Engineer: The target is a DUF427 domain-containing protein: MKATWNGQIIARSSDTVVVEGNHYFPLESVRQEFLRPSDTHTVCPWKGTASYSTLEVGGERNPDAAWFYPEPKDAARQIRGRVAFWKGVQVQED

The starting antibody Fv, with its heavy chain (HC) and light chain (LC) each numbered sequentially, is: VH: EVQLVESGGGLVQPGRSLRLSCTASGFKKNIVIDDWVRQAPGKGLEWVAEIIYSIVYSHTEYAESVKGRFTISRDDSKSIVYLQMNSLRTEDTALYYCTRGSVDWDTDDFFKFMDVWGKGTTVTVSS VL: DIQMTQSPSSVSASVGDRVTITCRASQSISSKLNWYQQKPGKAPKLLIYKASNLQSGVPSRFSGSGSGTDFTLTISSLQPEDFASYFCQQGSSYSRTFGGGTKVEME

The two are predicted to dock like this:
């Protein structure tokens, strides 16, 4: 799987986990130079609290385009240490 | 040019605690992957713990043998990785290595390997 | 956790011998297997990453092969400096388990 935005590969891995149709990439497979801190959080009743990151690629910003669960609930433990993408980030097979 | 130096080992009684430190030099990073690996006298290598540290997210993993007793952490401002070892047992007696891994994702997939190792610090747990 | 079964546990060999070490994962790890060499009193050193890629500075007499669950390290002609212990390690996400090791010692 690869995640692409603004002409750059953001993450690439064969080790994604699919939950609710979203691919969760291992944190170490994500190009960290594109990540920016965000204070946005949301709560999912069964996954727990999501944290977000903004993508910045080539001077363009995509606010909160990455999300992750630092401390997921037991039912979602498989997504711990992983990052998912949305908001125009293309996630597709290699 | 990257060097890892472990410290904090020693002789302790069962049930006591120790904190190991690993100091790194010569490294600029967007992501840091550090592990602790131990080797009991005359035995093989045993992975203990890992921290994956990025600007937005850190993730830790532990071997089952130490889960709930050991905690890995990182002070990025000082480039120090810690291993807090609580409720020590005689089977924790080992030489403890700090390692730093590289991630290669120029290929079709990412993978990890431990390409920098310290000299180790000895922990002896004995009554 | 993924268990790594390494064999043999030891081998006695002479300089010039071909040495083969095997490693089996309890489940498929694709090609995410690393090999390390450890000489007495020294820290381990990476030899081979991603099953078959030689680390910089590693002699060409070392080779690795395999994918899925079964992996092999081969030393085509053993040299005096190759008497050491060898460990496989799976490099997949979140689990870093090592094989039990193989001690290559002088006959």
């Amino acid at each position: 799987m690869k995640a692409t935005w603004n002409g750059q590969i953001i993450a690439r891995s064969s080790d994604t986990v699919v939950v609710e149709g979203n691919h969760y990439f291992p944190l170490e497979s994500v190009r960290q130079e594109f990540l920016r801190p965000s204070d946005t959080h949301t709560v999912c009743p069964w996954k727990g609290t999501a944290s977000y990151s903004t993508l910045e690629v080539g001077g363009e910003r995509n606010p909160d385009a990455a999300w992750f669960y630092p401390e997921p609930k037991d039912a979602a433990r498989q997504i711990r240490g992983r990052v998912a993408f949305w908001k125009g980030v293309q996630v597709q097979e290699d | 040019e990257v060097q890892l130096v472990e410290s904090g080992g020693g002789l302790v009684q069962p049930g006591r605690s120790l904190r190991l430190s690993c100091t790194a030099s010569g490294f600029k990073k967007n992501i840091v992957i550090d592990d602790w690996v131990r080797q009991a006298p005359g035995k093989g290598l045993e992975w203990v713990a890992e921290i994956i540290y990025s600007i937005v997210y850190s993730h830790t993993e532990y071997a089952e043998s130490v889960k709930g007793r050991f905690t890995i952490s990182r002070d990025d401002s000082k480039s120090i990785v810690y291993l807090q070892m609580n409720s020590l047992r005689t089977e924790d007696t080992a030489l403890y290595y700090c390692t730093r891994g590289s991630v290669d994702w120029d290929t079709d997939d990412f993978f990890k390997f431990m390409d920098v190792w310290g000299k180790g610090t000895t922990v002896t747990v004995s009554s | 956790d993924i268990q790594m079964t390494q064999s043999p546990s030891s081998v006695s060999a002479s300089v010039g011998d071909r040495v083969t070490i095997t490693c089996r994962a309890s489940q498929s790890i694709s090609s995410k297997l690393n090999w390390y060499q450890q000489k007495p009193g020294k820290a381990p050193k990476l030899l081979i990453y991603k099953a078959s890629n030689l680390q910089s500075g590693v002699p060409s007499r070392f080779s690795g092969s395999g994918s899925g669950t079964d992996f092999t390290l081969t030393i085509s002609s053993l040299q005096p400096e190759d008497f050491a212990s060898y460990f496989c390690q799976q490099g997949s996400s979140y689990s870093r388990t090592f094989g039990g090791g193989t001690k290559v010692e002088m006959e």

Analyst: All the structures and binding effects here come from computation, not from measurement.

Engineer: What happens in the first trial, with phenylalanine in place of HC Val56?

Analyst: It ranks worse than the starting design, which remains the template, the best design so far. The valine, in CDR-H2, nestles among the target's Leu35, Pro37, Ser53 and Phe68. Phenylalanine keeps Leu35 and Pro37 and reaches Arg36, but loses Ser53 and Phe68. The ring seems too large to sit where valine does.

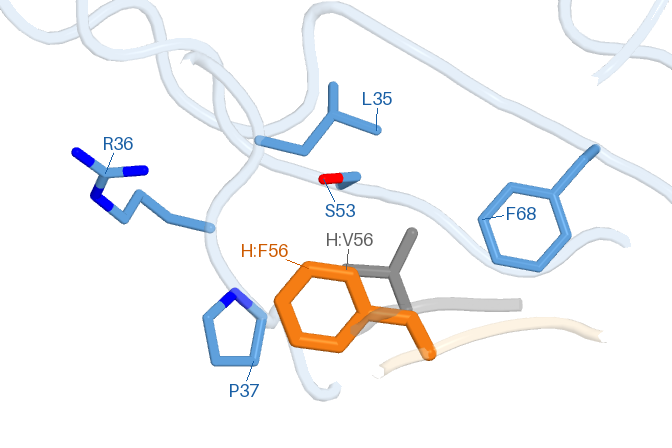
Phenylalanine (orange) in place of HC Val56 (gray), with target Leu35, Arg36, Pro37, Ser53 and Phe68 in blue. Throughout, dashed lines are the polar contacts of just the one model drawn; only those that persist from model to model count as bonds in the text.

Engineer: How about tyrosine in place of HC Phe110, in CDR-H3?

Analyst: Predicted binding is about the same, so the template stays. Either ring lies against the target's Ser13, Pro26, Glu28 and Ser29. The added hydroxyl appears to fit without finding a useful partner.

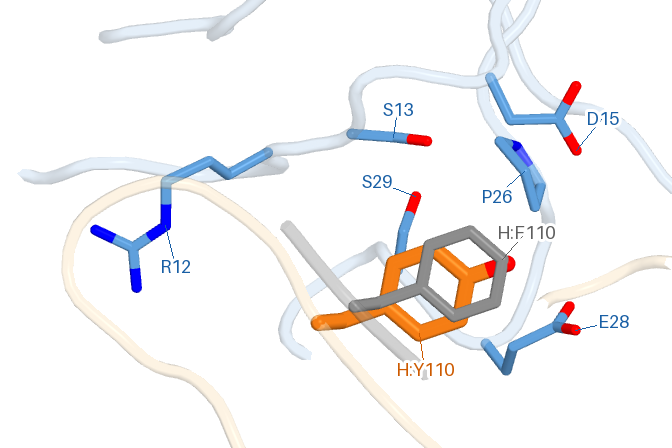
Tyrosine in place of HC Phe110, beside target Ser13, Pro26, Glu28 and Ser29.

Engineer: And aspartate in place of HC Tyr57, together with threonine in place of HC Phe110?

Analyst: The pair is predicted to destabilize the complex and is dropped. Tyr57, in CDR-H2, covers the target's Leu27, Phe68, Pro70 and Gly81 and hydrogen-bonds to the backbone of Tyr69 and Gly81. Aspartate retains only Leu27 and Phe68, hydrophobic neighbors poorly suited to a charge. Threonine keeps target Ser29 and bonds to the Arg12 backbone, but gives up Ser13, Pro26 and Glu28. Either mutation could account for the decline.

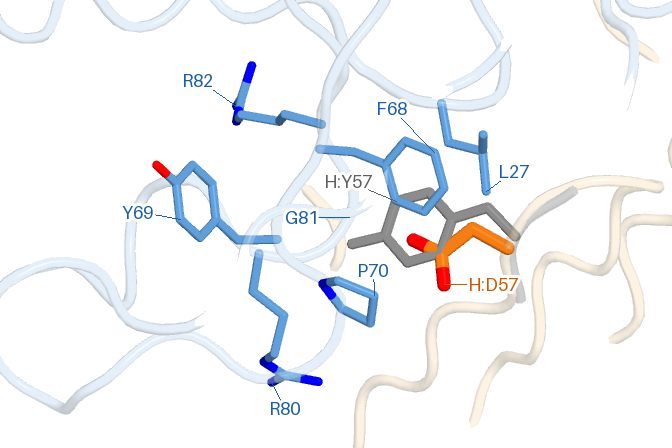
Aspartate in place of HC Tyr57, with target Leu27, Phe68, Tyr69, Pro70 and Gly81.

Engineer: What does tyrosine in place of HC Val56 do?

Analyst: It ranks far worse, and valine stays. Like phenylalanine, it lies along the target's Leu35, Arg36 and Pro37 and leaves Ser53 and Phe68. It gains a hydrogen bond to the Leu35 backbone, but neighboring HC Tyr57 loses its bond to target Tyr69. A bulky ring here probably both misses the hydrophobic patch and disturbs the loop.

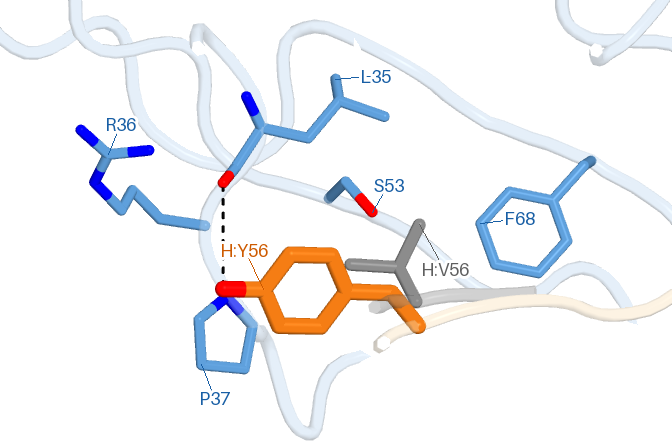
Tyrosine in place of HC Val56, near target Leu35, Arg36, Pro37, Ser53 and Phe68.

Engineer: What about methionine in place of HC Phe110?

Analyst: The ranking hardly moves, so the template keeps phenylalanine. Methionine holds the target's Glu28 and Ser29 but lets go of Ser13 and Pro26. Meanwhile HC Ile31 meets target Leu27, HC Ile33 meets Glu28, and HC Glu50 no longer sits close to that glutamate's like charge. These shifts may offset the missing ring.

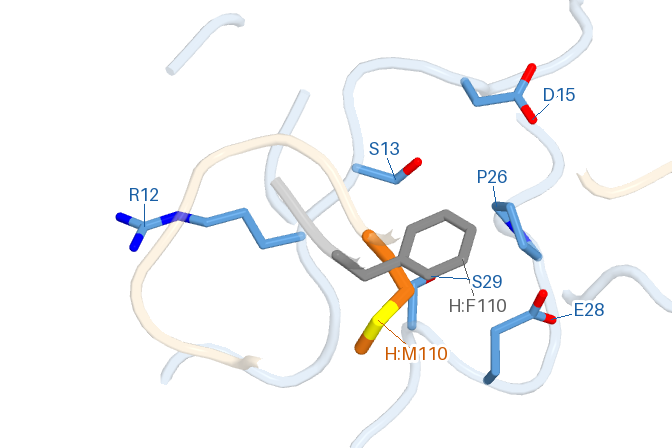
Methionine in place of HC Phe110, with target Ser13, Pro26, Glu28 and Ser29.

Engineer: The next trial puts aspartate in place of HC Thr107, also in CDR-H3. How does it fare?

Analyst: It is predicted to strengthen binding, and this design becomes the template. Threonine only grazes the target's Arg12, and aspartate only grazes Arg12 and Asp94, so direct contacts explain little. Attraction to the arginine may help, although the target's aspartate could oppose it. Elsewhere, HC Trp105 settles against target Arg12, while LC Ser93 gains a hydrogen bond to Asp15 and contact with Pro26. The benefit may come from a small shift of the whole interface.

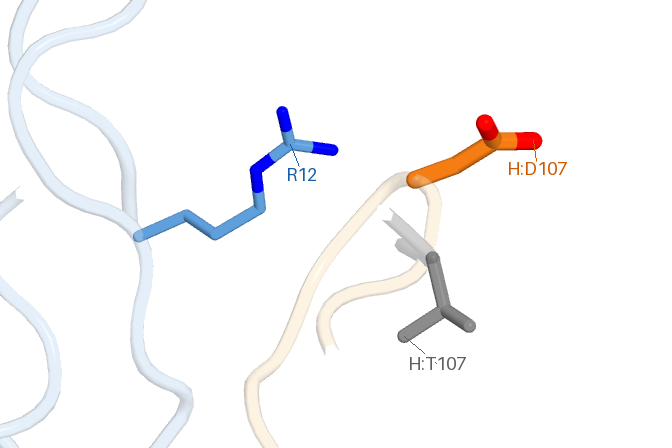
Aspartate in place of HC Thr107 near target Arg12, with the old binder laid onto the new pose.

Engineer: On that template, what about valine in place of HC Ile55, leucine in place of HC Lys112 and phenylalanine in place of LC Tyr94?

Analyst: Together they rank worse, and none is kept. The shorter valine in CDR-H2 scarcely reaches the target's Pro37, where isoleucine rests. Leucine in CDR-H3 loses lysine's salt bridge to target Glu28, though LC Arg96 forms one instead. In CDR-L3, phenylalanine trades tyrosine's faint contact with target Asp15 for packing against Pro26. Losing the lysine is a plausible cost, but this trial does not isolate it.

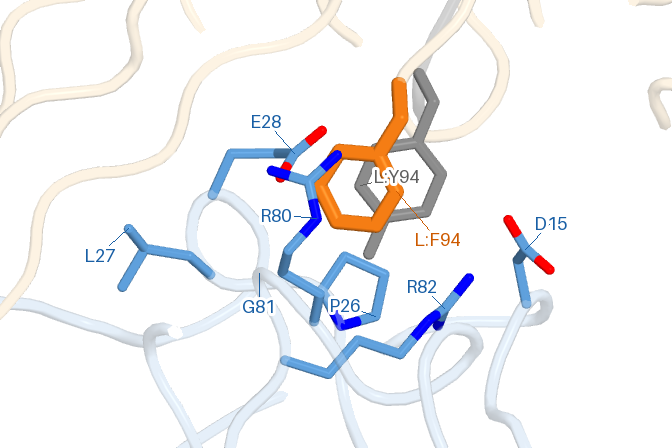
Phenylalanine in place of LC Tyr94, with target Asp15, Pro26, Glu28 and Gly81.

Engineer: And glutamine in place of HC Asn30, with threonine in place of HC Val56?

Analyst: That is predicted to destabilize the complex greatly, so the template stands. Glutamine, in CDR-H1, leans on the target's Gln32 and Glu33, which asparagine only brushes. Threonine hydrogen-bonds to target Ser53 and touches Pro37, but loses valine's contacts with Leu35 and Phe68. Since threonine is about valine's size, polarity may be the trouble, although the glutamine could contribute.

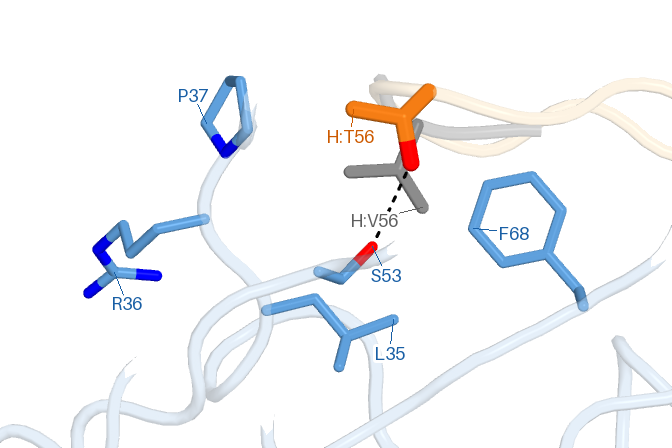
Threonine in place of HC Val56, among target Leu35, Pro37, Ser53 and Phe68.

Engineer: Suppose glutamine in place of HC Asn30 comes with asparagine in place of HC Lys112 and tyrosine in place of LC Ser93?

Analyst: This set is predicted to weaken binding and is left behind. Glutamine again meets the target's Gln32 and Glu33, now bonding to the Glu33 backbone. Asparagine offers target Glu28 a neutral hydrogen bond instead of a salt bridge, and LC Arg96 again steps in. Tyrosine rests against target Asp15 but lacks serine's hydrogen bond to it and its contact with Pro26. The lost polar pairings may outweigh the gains.

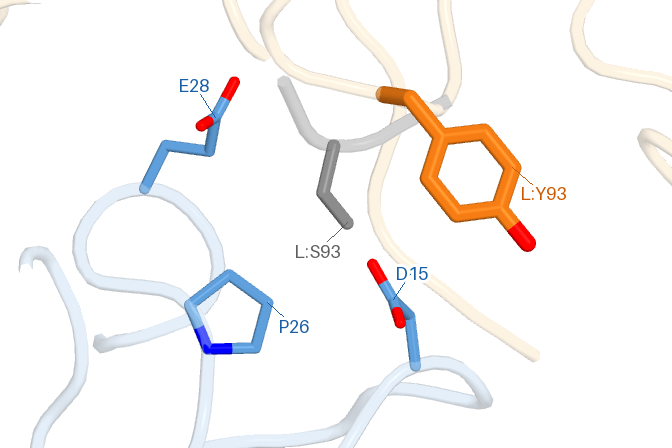
Tyrosine in place of LC Ser93, beside target Asp15, Pro26 and Glu28.

Engineer: What comes of proline in place of HC Ser54, in CDR-H2?

Analyst: It ranks far worse, so serine stays. Serine hydrogen-bonds to the target's Gln32, whereas proline presses against Leu27 and Gln32 without that bond. HC Ile55 also leaves target Pro37, and HC Tyr57 loses its bond to the Tyr69 backbone, suggesting that the disturbance spreads along the loop.

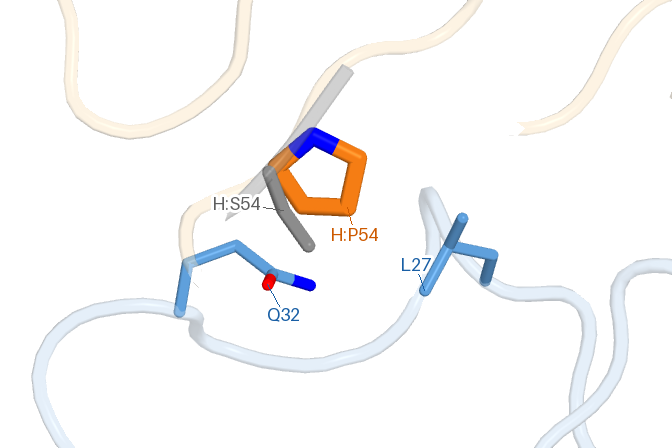
Proline in place of HC Ser54, next to target Leu27 and Gln32.

Engineer: How does tyrosine in place of HC Phe110 do now that the template carries HC Asp107?

Analyst: It again ranks about level and is not adopted. Both rings contact the target's Ser13, Pro26, Glu28 and Ser29, so this site looks indifferent to the hydroxyl in either background.

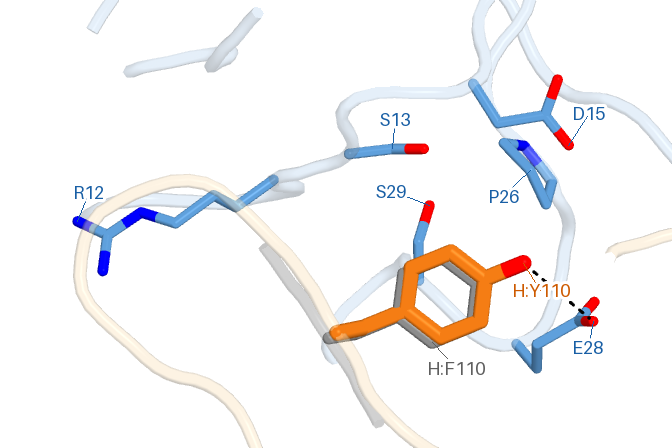
Tyrosine in place of HC Phe110, with target Arg12, Ser13, Asp15, Pro26, Glu28 and Ser29.

Engineer: And leucine in place of HC Ser54?

Analyst: Binding is predicted to weaken sharply, and the template is unchanged. Like proline, leucine contacts the target's Leu27 and Gln32 while losing serine's hydrogen bond to Gln32, and HC Tyr57 again loses its bond to target Tyr69. Proline's rigidity cannot explain both results. More likely, this position needs a small side chain that can hydrogen-bond.

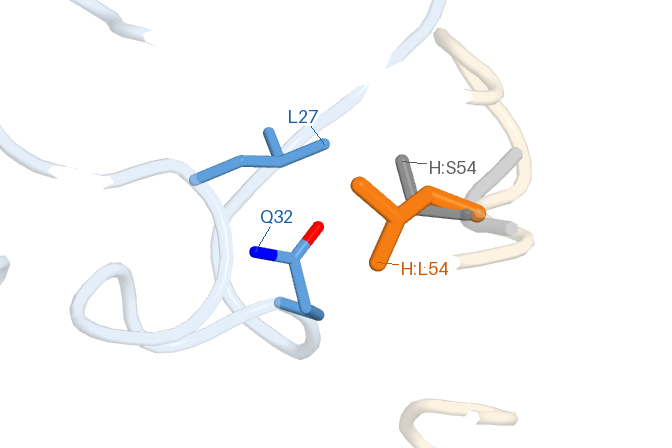
Leucine in place of HC Ser54, next to target Leu27 and Gln32.

Engineer: What about methionine in place of HC Tyr57, plus arginine in place of LC Ser30?

Analyst: The combination is predicted to stabilize the complex, and both mutations enter the template. Methionine gives up the target's Pro70 and tyrosine's backbone hydrogen bonds, but keeps Leu27, Phe68 and Gly81 and adds Arg82. A flexible nonpolar chain plausibly suits this patch better than the earlier aspartate. In CDR-L1, arginine reaches target Ser14, whereas serine has no lasting contact with the target. The gain could come from either mutation or both.

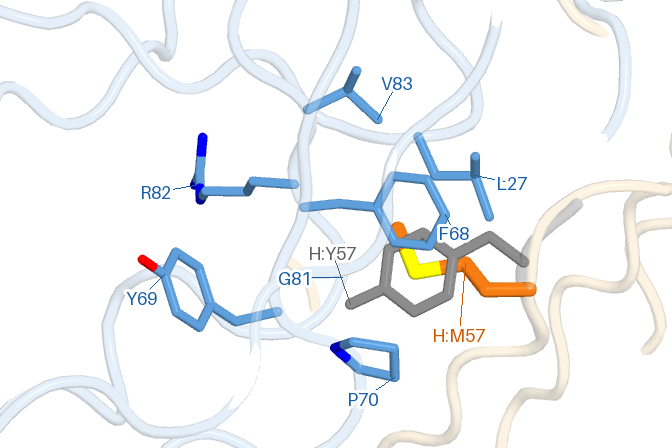
Methionine in place of HC Tyr57, among target Leu27, Phe68, Pro70, Gly81 and Arg82.

Engineer: How does isoleucine in place of HC Asp34, in CDR-H1, fare?

Analyst: Predicted stability is essentially unchanged, so aspartate remains. Neither side chain engages the target consistently. HC Asn30 gains contact with target Gln32 while HC Ile52 loses Glu28, indirect changes that may cancel.

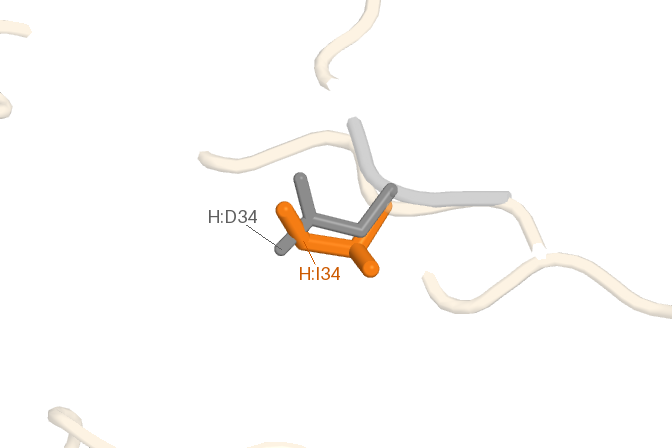
Isoleucine in place of HC Asp34, with no target residue close enough to be drawn.

Engineer: And isoleucine in place of HC Val56, phenylalanine in place of HC Trp105 and proline in place of LC Ser95?

Analyst: This design ranks better, and all three are carried forward. Isoleucine keeps valine's contacts with the target's Leu35 and Phe68 and extends to Leu27, apparently adding reach without the bulk of a ring. Phenylalanine, in CDR-H3, keeps tryptophan's contact with target Arg12 and adds Ser29. Neither serine nor proline in CDR-L3 holds onto the target, so any effect there is probably through loop shape. The three contributions cannot be separated.

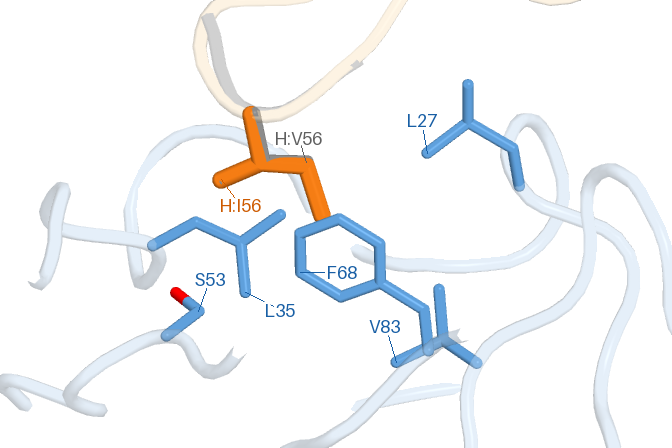
Isoleucine in place of HC Val56, with target Leu27, Leu35, Ser53, Phe68 and Val83.

Engineer: Which design is best overall?

Analyst: That one, which ranks far better than the start and has a confidently predicted interface. It carries HC Ile56, Met57, Phe105 and Asp107, with LC Arg30 and Pro95: VH: EVQLVESGGGLVQPGRSLRLSCTASGFKKNIVIDDWVRQAPGKGLEWVAEIIYSIIMSHTEYAESVKGRFTISRDDSKSIVYLQMNSLRTEDTALYYCTRGSVDFDDDDFFKFMDVWGKGTTVTVSS VL: DIQMTQSPSSVSASVGDRVTITCRASQSIRSKLNWYQQKPGKAPKLLIYKASNLQSGVPSRFSGSGSGTDFTLTISSLQPEDFASYFCQQGSSYPRTFGGGTKVEME

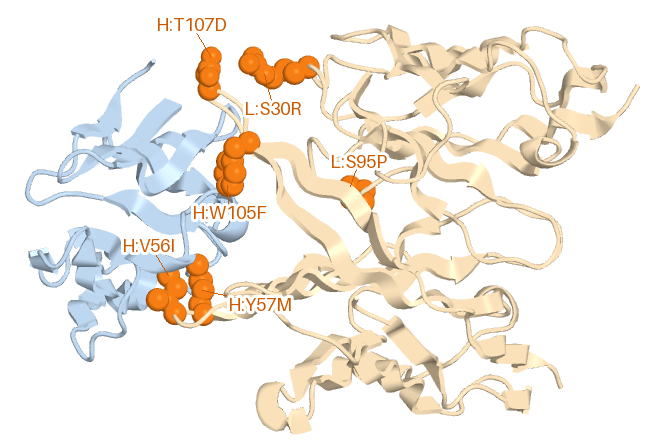
The whole final complex, with the target pale blue, the binder pale orange and the side chains that differ from the start as orange spheres.

Engineer: So what does this target want from a binder?

Analyst: The predictions favor an interface carried by CDR-H2 and CDR-H3. In CDR-H2, they favor a small hydrogen-bonding serine at HC 54 facing target Gln32, a branched aliphatic residue at HC 56 against Leu35 and Phe68, and methionine or tyrosine at HC 57 over Leu27, Phe68 and Gly81.

In CDR-H3, HC 110 accepts phenylalanine, tyrosine or methionine beside target Glu28 and Ser29. Lysine at HC 112 seems worth keeping for its salt bridge to Glu28, though it is only ever replaced alongside other mutations. Near the target's Arg12 to Ser14, aspartate at HC 107 is favored on its own, while HC Phe105 and LC Arg30 are supported only in combinations.

The predictions argue against aromatic rings at HC 56 and proline or leucine at HC 54. Less certainly, they also disfavor a polar residue at HC 56, a negative charge at HC 57 and a neutral residue at HC 112.